Client: The target is the ferrous iron transporter FeoA-like domain-containing protein from Pseudomonadota. Every structure and every verdict on binding here is computed, and nothing has been measured in a laboratory.

Target sequence: MDLSDLKPNEKAVIQSISTDAPGVERLMMMGLVEGTEIVFVRASLGGDPLEFQVYGTALSLRKEQAQQFKIEPIPING

Starting binder sequence: HLSYEEKRLAIYVARKMLYKPGEDNPEIIKEFMDIYKKLKKDLSVENLKLLIKLAKKYLSKEEYDKRKDSVLSKLSKEISPEIIEILRKFFKNN

Backbone model:
Amino acid sequence: MDLSDLKPNEKAVIQSISTDAPGVERLMMMGLVEGTEIVFVRASLGGDPLEFQVYGTALSLRKEQAQQFKIEPIPING
Amino acid sequence: HLSYEEKRLAIYVARKMLYKPGEDNPEIIKEFMDIYKKLKKDLSVENLKLLIKLAKKYLSKEEYDKRKDSVLSKLSKEISPEIIEILRKFFKNN
């Protein structure tokens, strides 16, 4: 399961990262590393790019980039 | 002394300070990734200080303080003032 599988407003924790797509290391420098909580906001027209939020800061990922971030969804805890 | 959440946030702050859009510096990215590998094995204050040292290596004192304040100001919209002040002191004192 990766970032591209999330539905709007779903949260996840990044579990592992592959750098097979361009710009993934720069996204890691921007805060997208293992253990980071991230929220999917919406897809743009045409389904790409995807908009996410990390600590209220918007980040746009191409679908190919989002597929490099394996995640575990965060359950809505009681 | 930092909690787990404060340590994760410190990593976030340090890397946002080191990276600005349009500043593609492969040396900074490489050094960050080396330190990040250590942090994956051991999320300790000692290893977090390596990120601060990296930031001070590439940023003047004035730019370090400016970026620190900018990142913390934006983060304060999402994070409690108590945690922000802890992070501010951590980045000031190290």

Client: The first candidate is L9->V. L9 sits on the binder's helix 1 and rests against the target's loop residue Y55. What is the predicted outcome for complex formation?

Consultant: Predicted to leave complex formation unaffected, so the starting design remains the current lead. V9 no longer holds a lasting contact with the target. Valine is nonpolar like leucine but shorter, which probably explains the lost touch; the neighbours that also meet Y55 may make up for it.

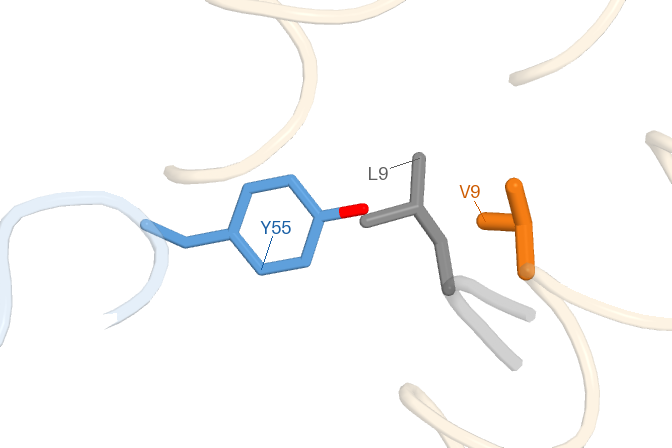
L9->V beside target residue Y55, with the old side chain in gray, the new one in orange and the target in blue. The close-ups each come from a single predicted structure, whose polar contacts are dashed; a bond that most other predictions lack is treated as absent in the text.

Client: Next is E78->Q. E78, on the binder's helix 4, lies against Y55 and G56 of the target. Does this mutation make the association less stable?

Consultant: No, predicted stability is about the same, and the lead does not change. Q78 keeps Y55 but loses G56. Elsewhere, binder I29 gains M29, while R15 gives up a hydrogen bond to the backbone of M28. Glutamine is close to glutamate in size but uncharged, so the charge at 78 seems to matter little.

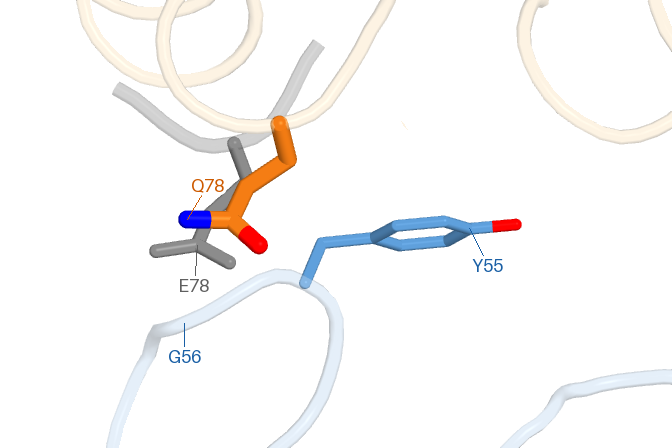
E78->Q beside target residues Y55 and G56.

Client: Then R8->F. R8, on helix 1, uses its side chain to hydrogen-bond the backbone of the target's E34. How is binding characterised?

Consultant: Impaired binding, by prediction, so R8 stays. The model doesn't place this candidate reliably, so its new contacts can't be read. A likely reason is that phenylalanine, being nonpolar, cannot replace arginine's hydrogen bond or offer a positive charge near acidic E34.

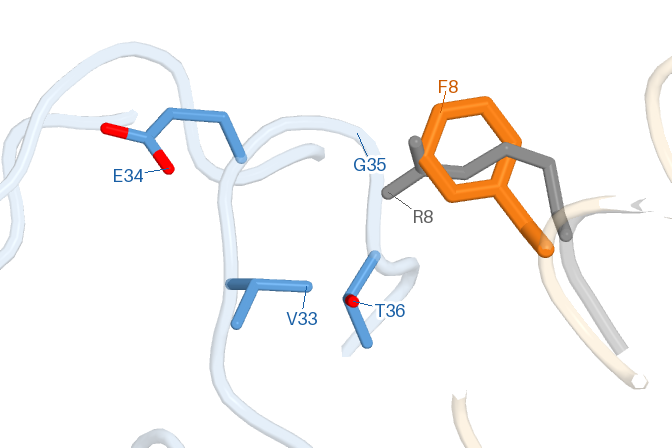
R8->F, laid onto the earlier design's pose, near target residues V33, E34, G35 and T36.

Client: The next candidate is K16->S. K16 is on helix 1 and makes only fleeting contact with the target's M30 and T57. What is the consequence for target engagement?

Consultant: Probably stronger engagement, so K16->S is carried forward and this candidate becomes the current lead. S16 itself has no lasting contact. I29 gains M29, and R15 loses its hydrogen bond to the backbone of M28. Those shifts also appear with E78->Q, which is predicted neutral, so they don't account for the gain. Removing a long, charged side chain that had no partner may help.

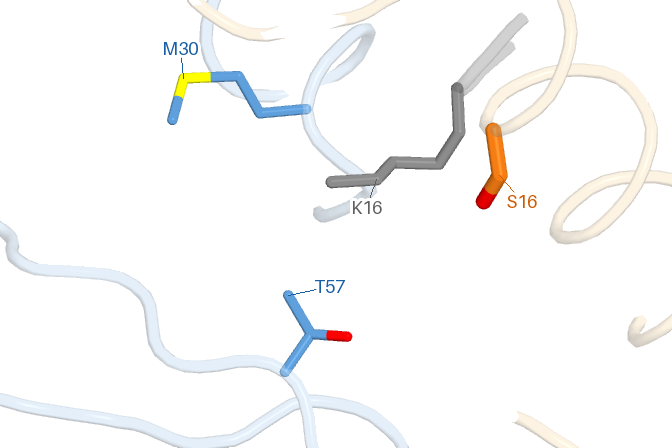
K16->S near target residues M30 and T57.

Client: Now two mutations together, Y12->D and R15->H, both on helix 1. Y12 covers V54 and Y55. R15 lies along M29, M30 and G31 and hydrogen-bonds the backbones of M29 and M30. Which way does affinity shift?

Consultant: Sharply downward; affinity is predicted to drop a great deal, and the lead stands. No dependable placement emerges for either new residue. Aspartate puts a negative charge where an aromatic ring had covered V54 and Y55, which is a plausible cause, but the pair was tried together, so neither mutation can be singled out.

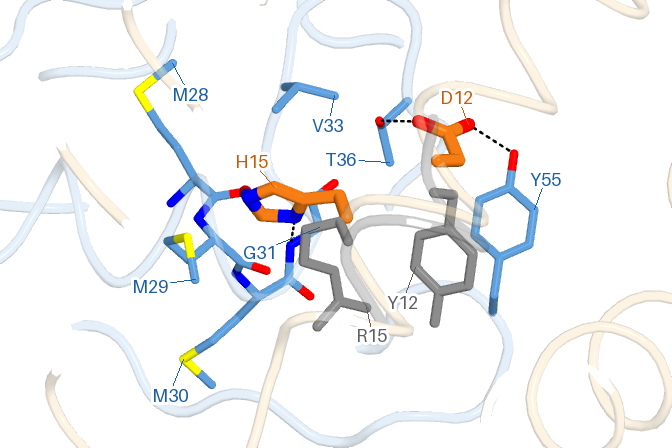
Y12->D and R15->H near target residues M28, M29, M30, G31, V33, T36 and Y55.

Client: L75->D is next. L75, on helix 4, presses against Y55. What happens to complex formation?

Consultant: Complex formation is predicted to be disfavoured, so L75 is kept. D75 has no lasting target contact. I29 picks up E25 and F32 picks up M28, but R15 loses M29 and G31. The likely reason is that a charged side chain is a poor substitute for a nonpolar one against an aromatic ring.

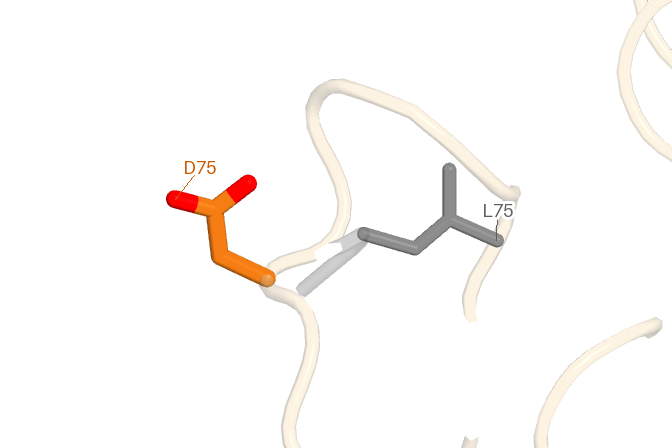
L75->D, with the old binder laid onto the new pose and no target residue close enough to be drawn.

Client: Consider Y19->F. Y19 sits in the loop after helix 1, where it hydrogen-bonds the target's R26 and covers M29 and M30. Is the association less stable?

Consultant: Yes, association is predicted to become less stable, and the lead is unchanged. F19 keeps only M29. Y12 gains G31, while Y36 loses its hydrogen bond to the side chain of E34. Phenylalanine keeps the ring but lacks the hydroxyl, so it can't make the bond to R26, which probably contributes.

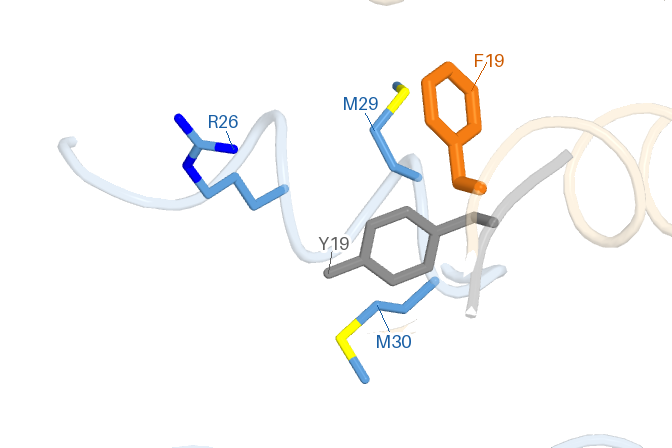
Y19->F near target residues R26, M29 and M30.

Client: The reverse change comes at another position, F32->Y. F32 is on helix 2 and lies against M29. How does binding fare?

Consultant: Severely impaired binding, according to the prediction, so F32 remains. The candidate has no trustworthy placement, which leaves its contacts unknown. One inference is that the added hydroxyl is unwelcome in a nonpolar, methionine-lined setting.

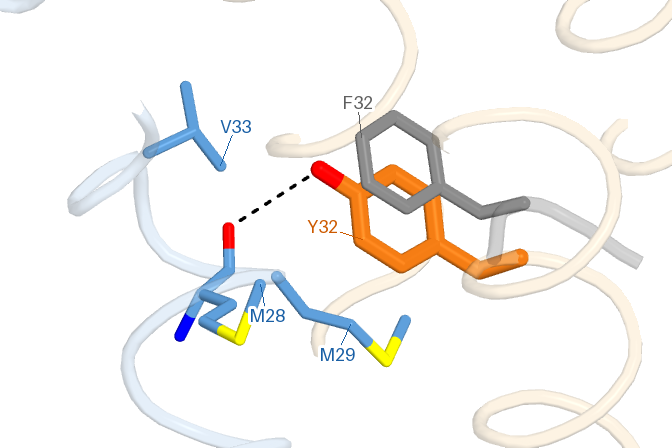
F32->Y near target residues M28, M29 and V33.

Client: Next, I29->F. I29, also on helix 2, touches M29. What is the consequence for engagement?

Consultant: Probably much weaker engagement, so the isoleucine stays. Again the model can't settle the new side chain. Both residues are nonpolar, so size is the likelier problem: phenylalanine is bulkier and may not fit.

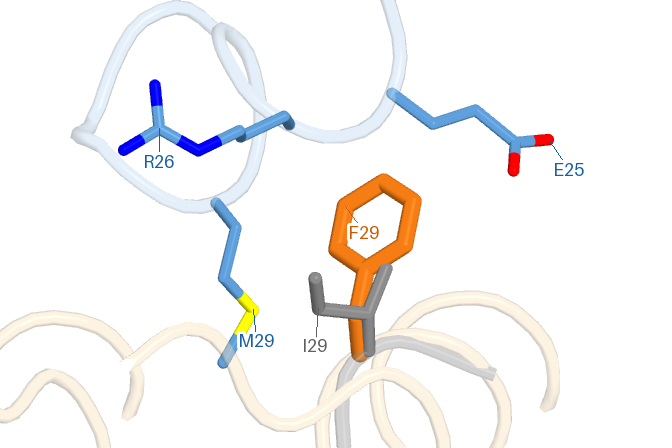
I29->F, laid onto the earlier design's pose, near target residues E25, R26 and M29.

Client: Now R15->A alone. R15 still covers M29, M30 and G31 and hydrogen-bonds the backbones of M29 and M30. Which direction does affinity take?

Consultant: Strongly upward; affinity is predicted to rise by a large margin. The current lead now carries R15->A with K16->S. A15 keeps only M29, but its neighbours gain: R8 reaches E34, I11 reaches V33 and Y12 reaches G31, while I29 lets go of M29. A small nonpolar residue probably lets helix 1 sit better against the target, outweighing the lost hydrogen bonds.

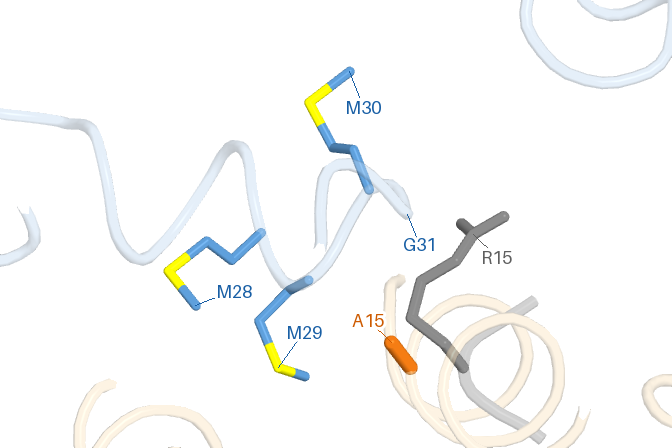
R15->A near target residues M28, M29, M30 and G31.

Client: D65->E follows. D65 is on helix 4 and has no lasting target contact. What does it do to complex formation?

Consultant: Predicted to leave complex formation unaffected, so the lead keeps D65. E65 doesn't touch the target either. The charge is the same and the site is away from the interface, so a neutral result is unsurprising.

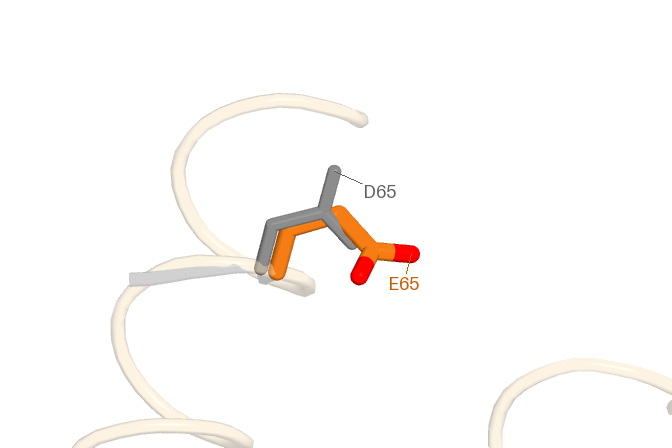
D65->E, with no target residue close enough to be drawn.

Client: E5->K reverses a charge near the start of helix 1, where E5 has no lasting target contact. Is the association less stable?

Consultant: No, association is predicted to become more stable, and E5->K joins the current lead. K5 makes no lasting contact, so the contacts don't explain the gain. A longer-range attraction to acidic target residues is possible, but unproven.

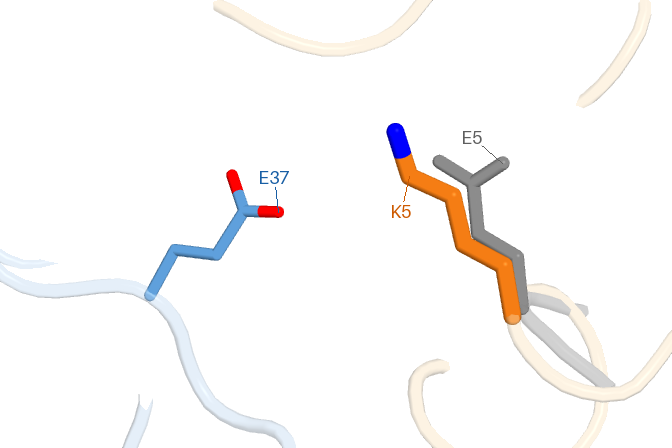
E5->K near target residue E37.

Client: Back to the loop with Y19->L. Y19 now covers M29 and M30. How is binding characterised?

Consultant: Impaired binding, by prediction, so Y19 stays again. L19 holds M29 but not M30. The backbone of E23 gains a hydrogen bond to R26, and M33 loses T19 on the target. Leucine is nonpolar but has neither ring nor hydroxyl, and here that seems to cost more than it gives.

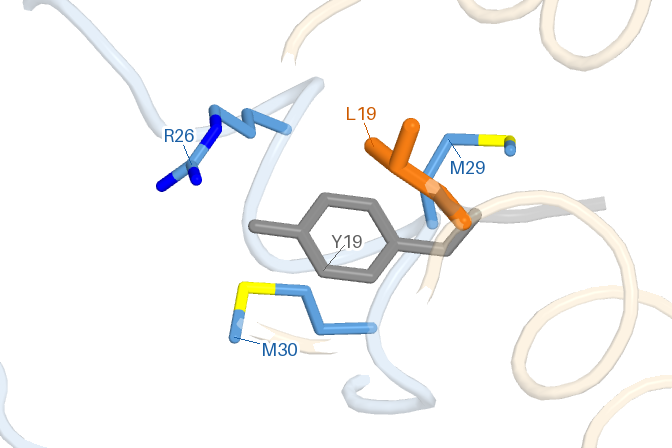
Y19->L near target residues R26, M29 and M30.

Client: Another pair: A15->L on helix 1 and L75->W on helix 4. A15 touches M29, and L75 touches Y55. What is the consequence for engagement?

Consultant: Probably weaker engagement, and the lead keeps A15 and L75. L15 reaches M29 and V33, and W75 still meets Y55. R8, Y19 and I29 gain contacts, but I11 loses V33, L18 loses M29 and M33 loses T19. Both new side chains are larger, so crowding is a reasonable guess, though the pair can't show which one is at fault.

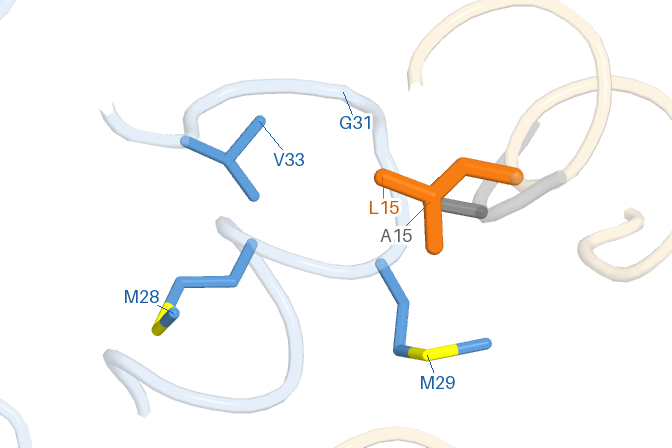
A15->L near target residues M28, M29, G31 and V33.

Client: D65->E comes up again, this time on a lead that has K5. D65 still has no lasting contact. Which way does affinity shift?

Consultant: Neither direction; affinity is predicted to be unchanged, and so is the lead. E65 remains clear of the target, as it did before, consistent with a conservative swap at a remote site.

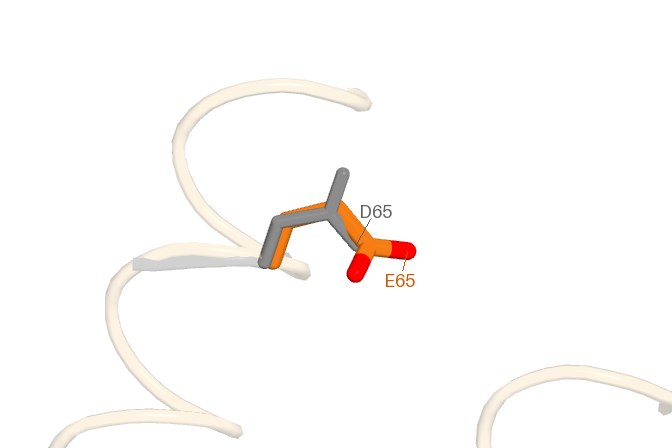
D65->E on the later lead, with no target residue close enough to be drawn.

Client: I29->V is next. In this lead, I29 only grazes E25 and M29. What is the outcome for complex formation?

Consultant: Predicted to leave complex formation unaffected, so isoleucine is retained. V29 rests against E25. Valine is a slightly smaller nonpolar residue, and this site appears to accept it, unlike the bulkier phenylalanine.

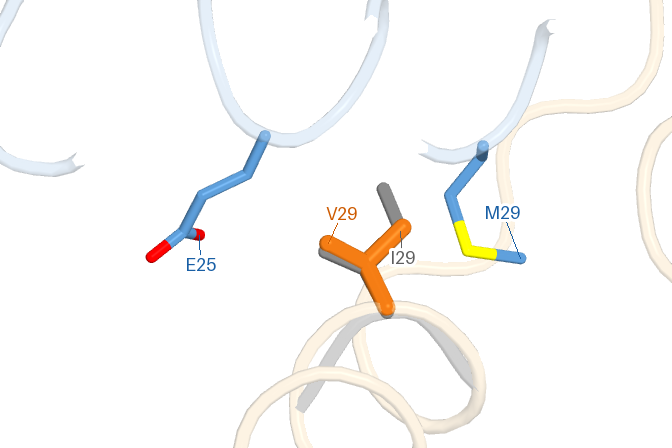
I29->V near target residues E25 and M29.

Client: Now Y36->K on helix 2. Y36 covers M28, V33 and E34, and hydrogen-bonds both the backbone and the side chain of E34. Is the association less stable?

Consultant: Yes, association is predicted to become far less stable, so Y36 stays. K36 forms a salt bridge with E34, but K40 loses its own. F32 gains V33, and M33 loses T19. Lysine supplies charge but no aromatic ring to cover M28 and V33, so the new salt bridge probably can't compensate.

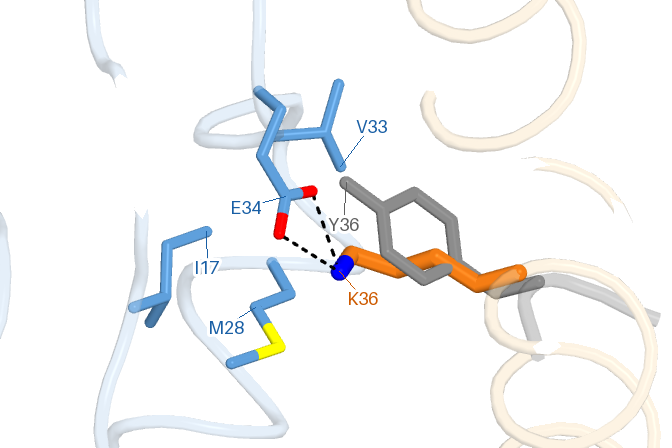
Y36->K near target residues I17, M28, V33 and E34.

Client: Y12->I tests helix 1 again. Y12 lies across G31, V54 and Y55. How does binding fare?

Consultant: Impaired binding is the prediction, and the lead keeps Y12. I12 touches V33, T36 and Y55, giving up G31 and V54. Y19 gains R26 and I29 gains M29, while R8 loses G35 and M33 loses T19. Isoleucine is nonpolar but has no aromatic ring, which may be what the site misses.

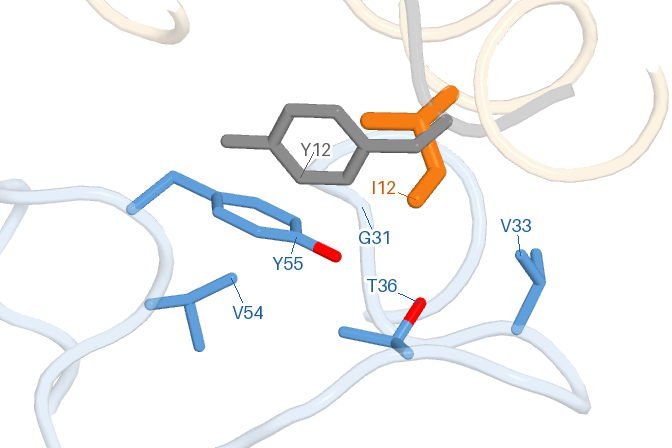
Y12->I near target residues G31, V33, T36, V54 and Y55.

Client: One more pair: K40->Q on helix 2 and L75->M on helix 4. K40 forms a salt bridge with E34, and L75 sits against Y55. What is the consequence for engagement?

Consultant: Probably stronger engagement, so both mutations are carried forward. Q40 swaps the salt bridge for a hydrogen bond to E34, M75 stays on Y55, and E78 gains a hydrogen bond to the backbone of Y55. Each replacement preserves its residue's main contact, but the gain can't be assigned to either one.

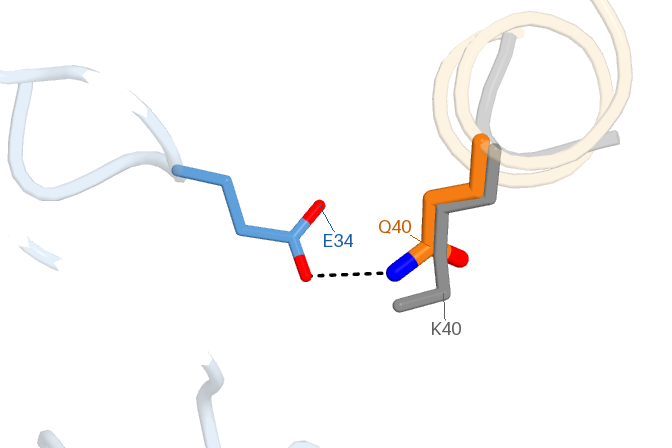
K40->Q near target residue E34.

Client: Which design is best overall, then?

Consultant: This last candidate, with E5->K, R15->A, K16->S, K40->Q and L75->M. It is predicted to bind far better than the starting design.

Final binder sequence: HLSYKEKRLAIYVAASMLYKPGEDNPEIIKEFMDIYKKLQKDLSVENLKLLIKLAKKYLSKEEYDKRKDSVLSKMSKEISPEIIEILRKFFKNN

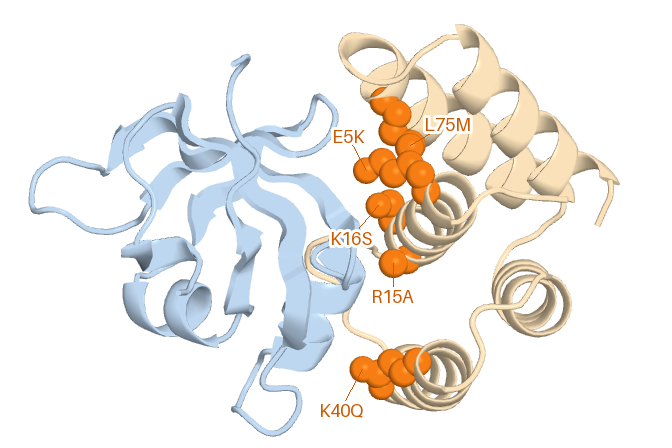
The whole final complex, with the target in pale blue, the binder in pale orange and the side chains that differ from the start as orange spheres.

Client: What does this target want from a binder?

Consultant: The predictions favor three areas of contact. Around the target's M28, M29 and M30, they favor nonpolar and aromatic side chains of the right size: F32 without an added hydroxyl, isoleucine or valine at 29 rather than phenylalanine, and a full tyrosine at 19, since neither phenylalanine nor leucine replaces it. Position 15 favors small alanine over arginine; histidine and leucine appear only in losing pairs, so their own effects are uncertain.

Around V54 and Y55, the predictions favor tyrosine at 12 and a nonpolar residue at 75. Aspartate at 75 is unfavorable; methionine appears in a winning pair and tryptophan in a losing one, so neither is settled. Positions 9 and 78 tolerate modest changes.

Around E34, they favor tyrosine at 36, which combines a ring with hydrogen bonding, and arginine rather than phenylalanine at 8. Glutamine at 40 is compatible with the best design, but its separate value is unknown.

Avoid placing charge where a nonpolar or aromatic side chain covers the target, and avoid bulk where the fit is close. Don't judge by contact alone, either: K5 and S16 are predicted to help without touching the target steadily, and A15 helps while making fewer contacts than arginine did.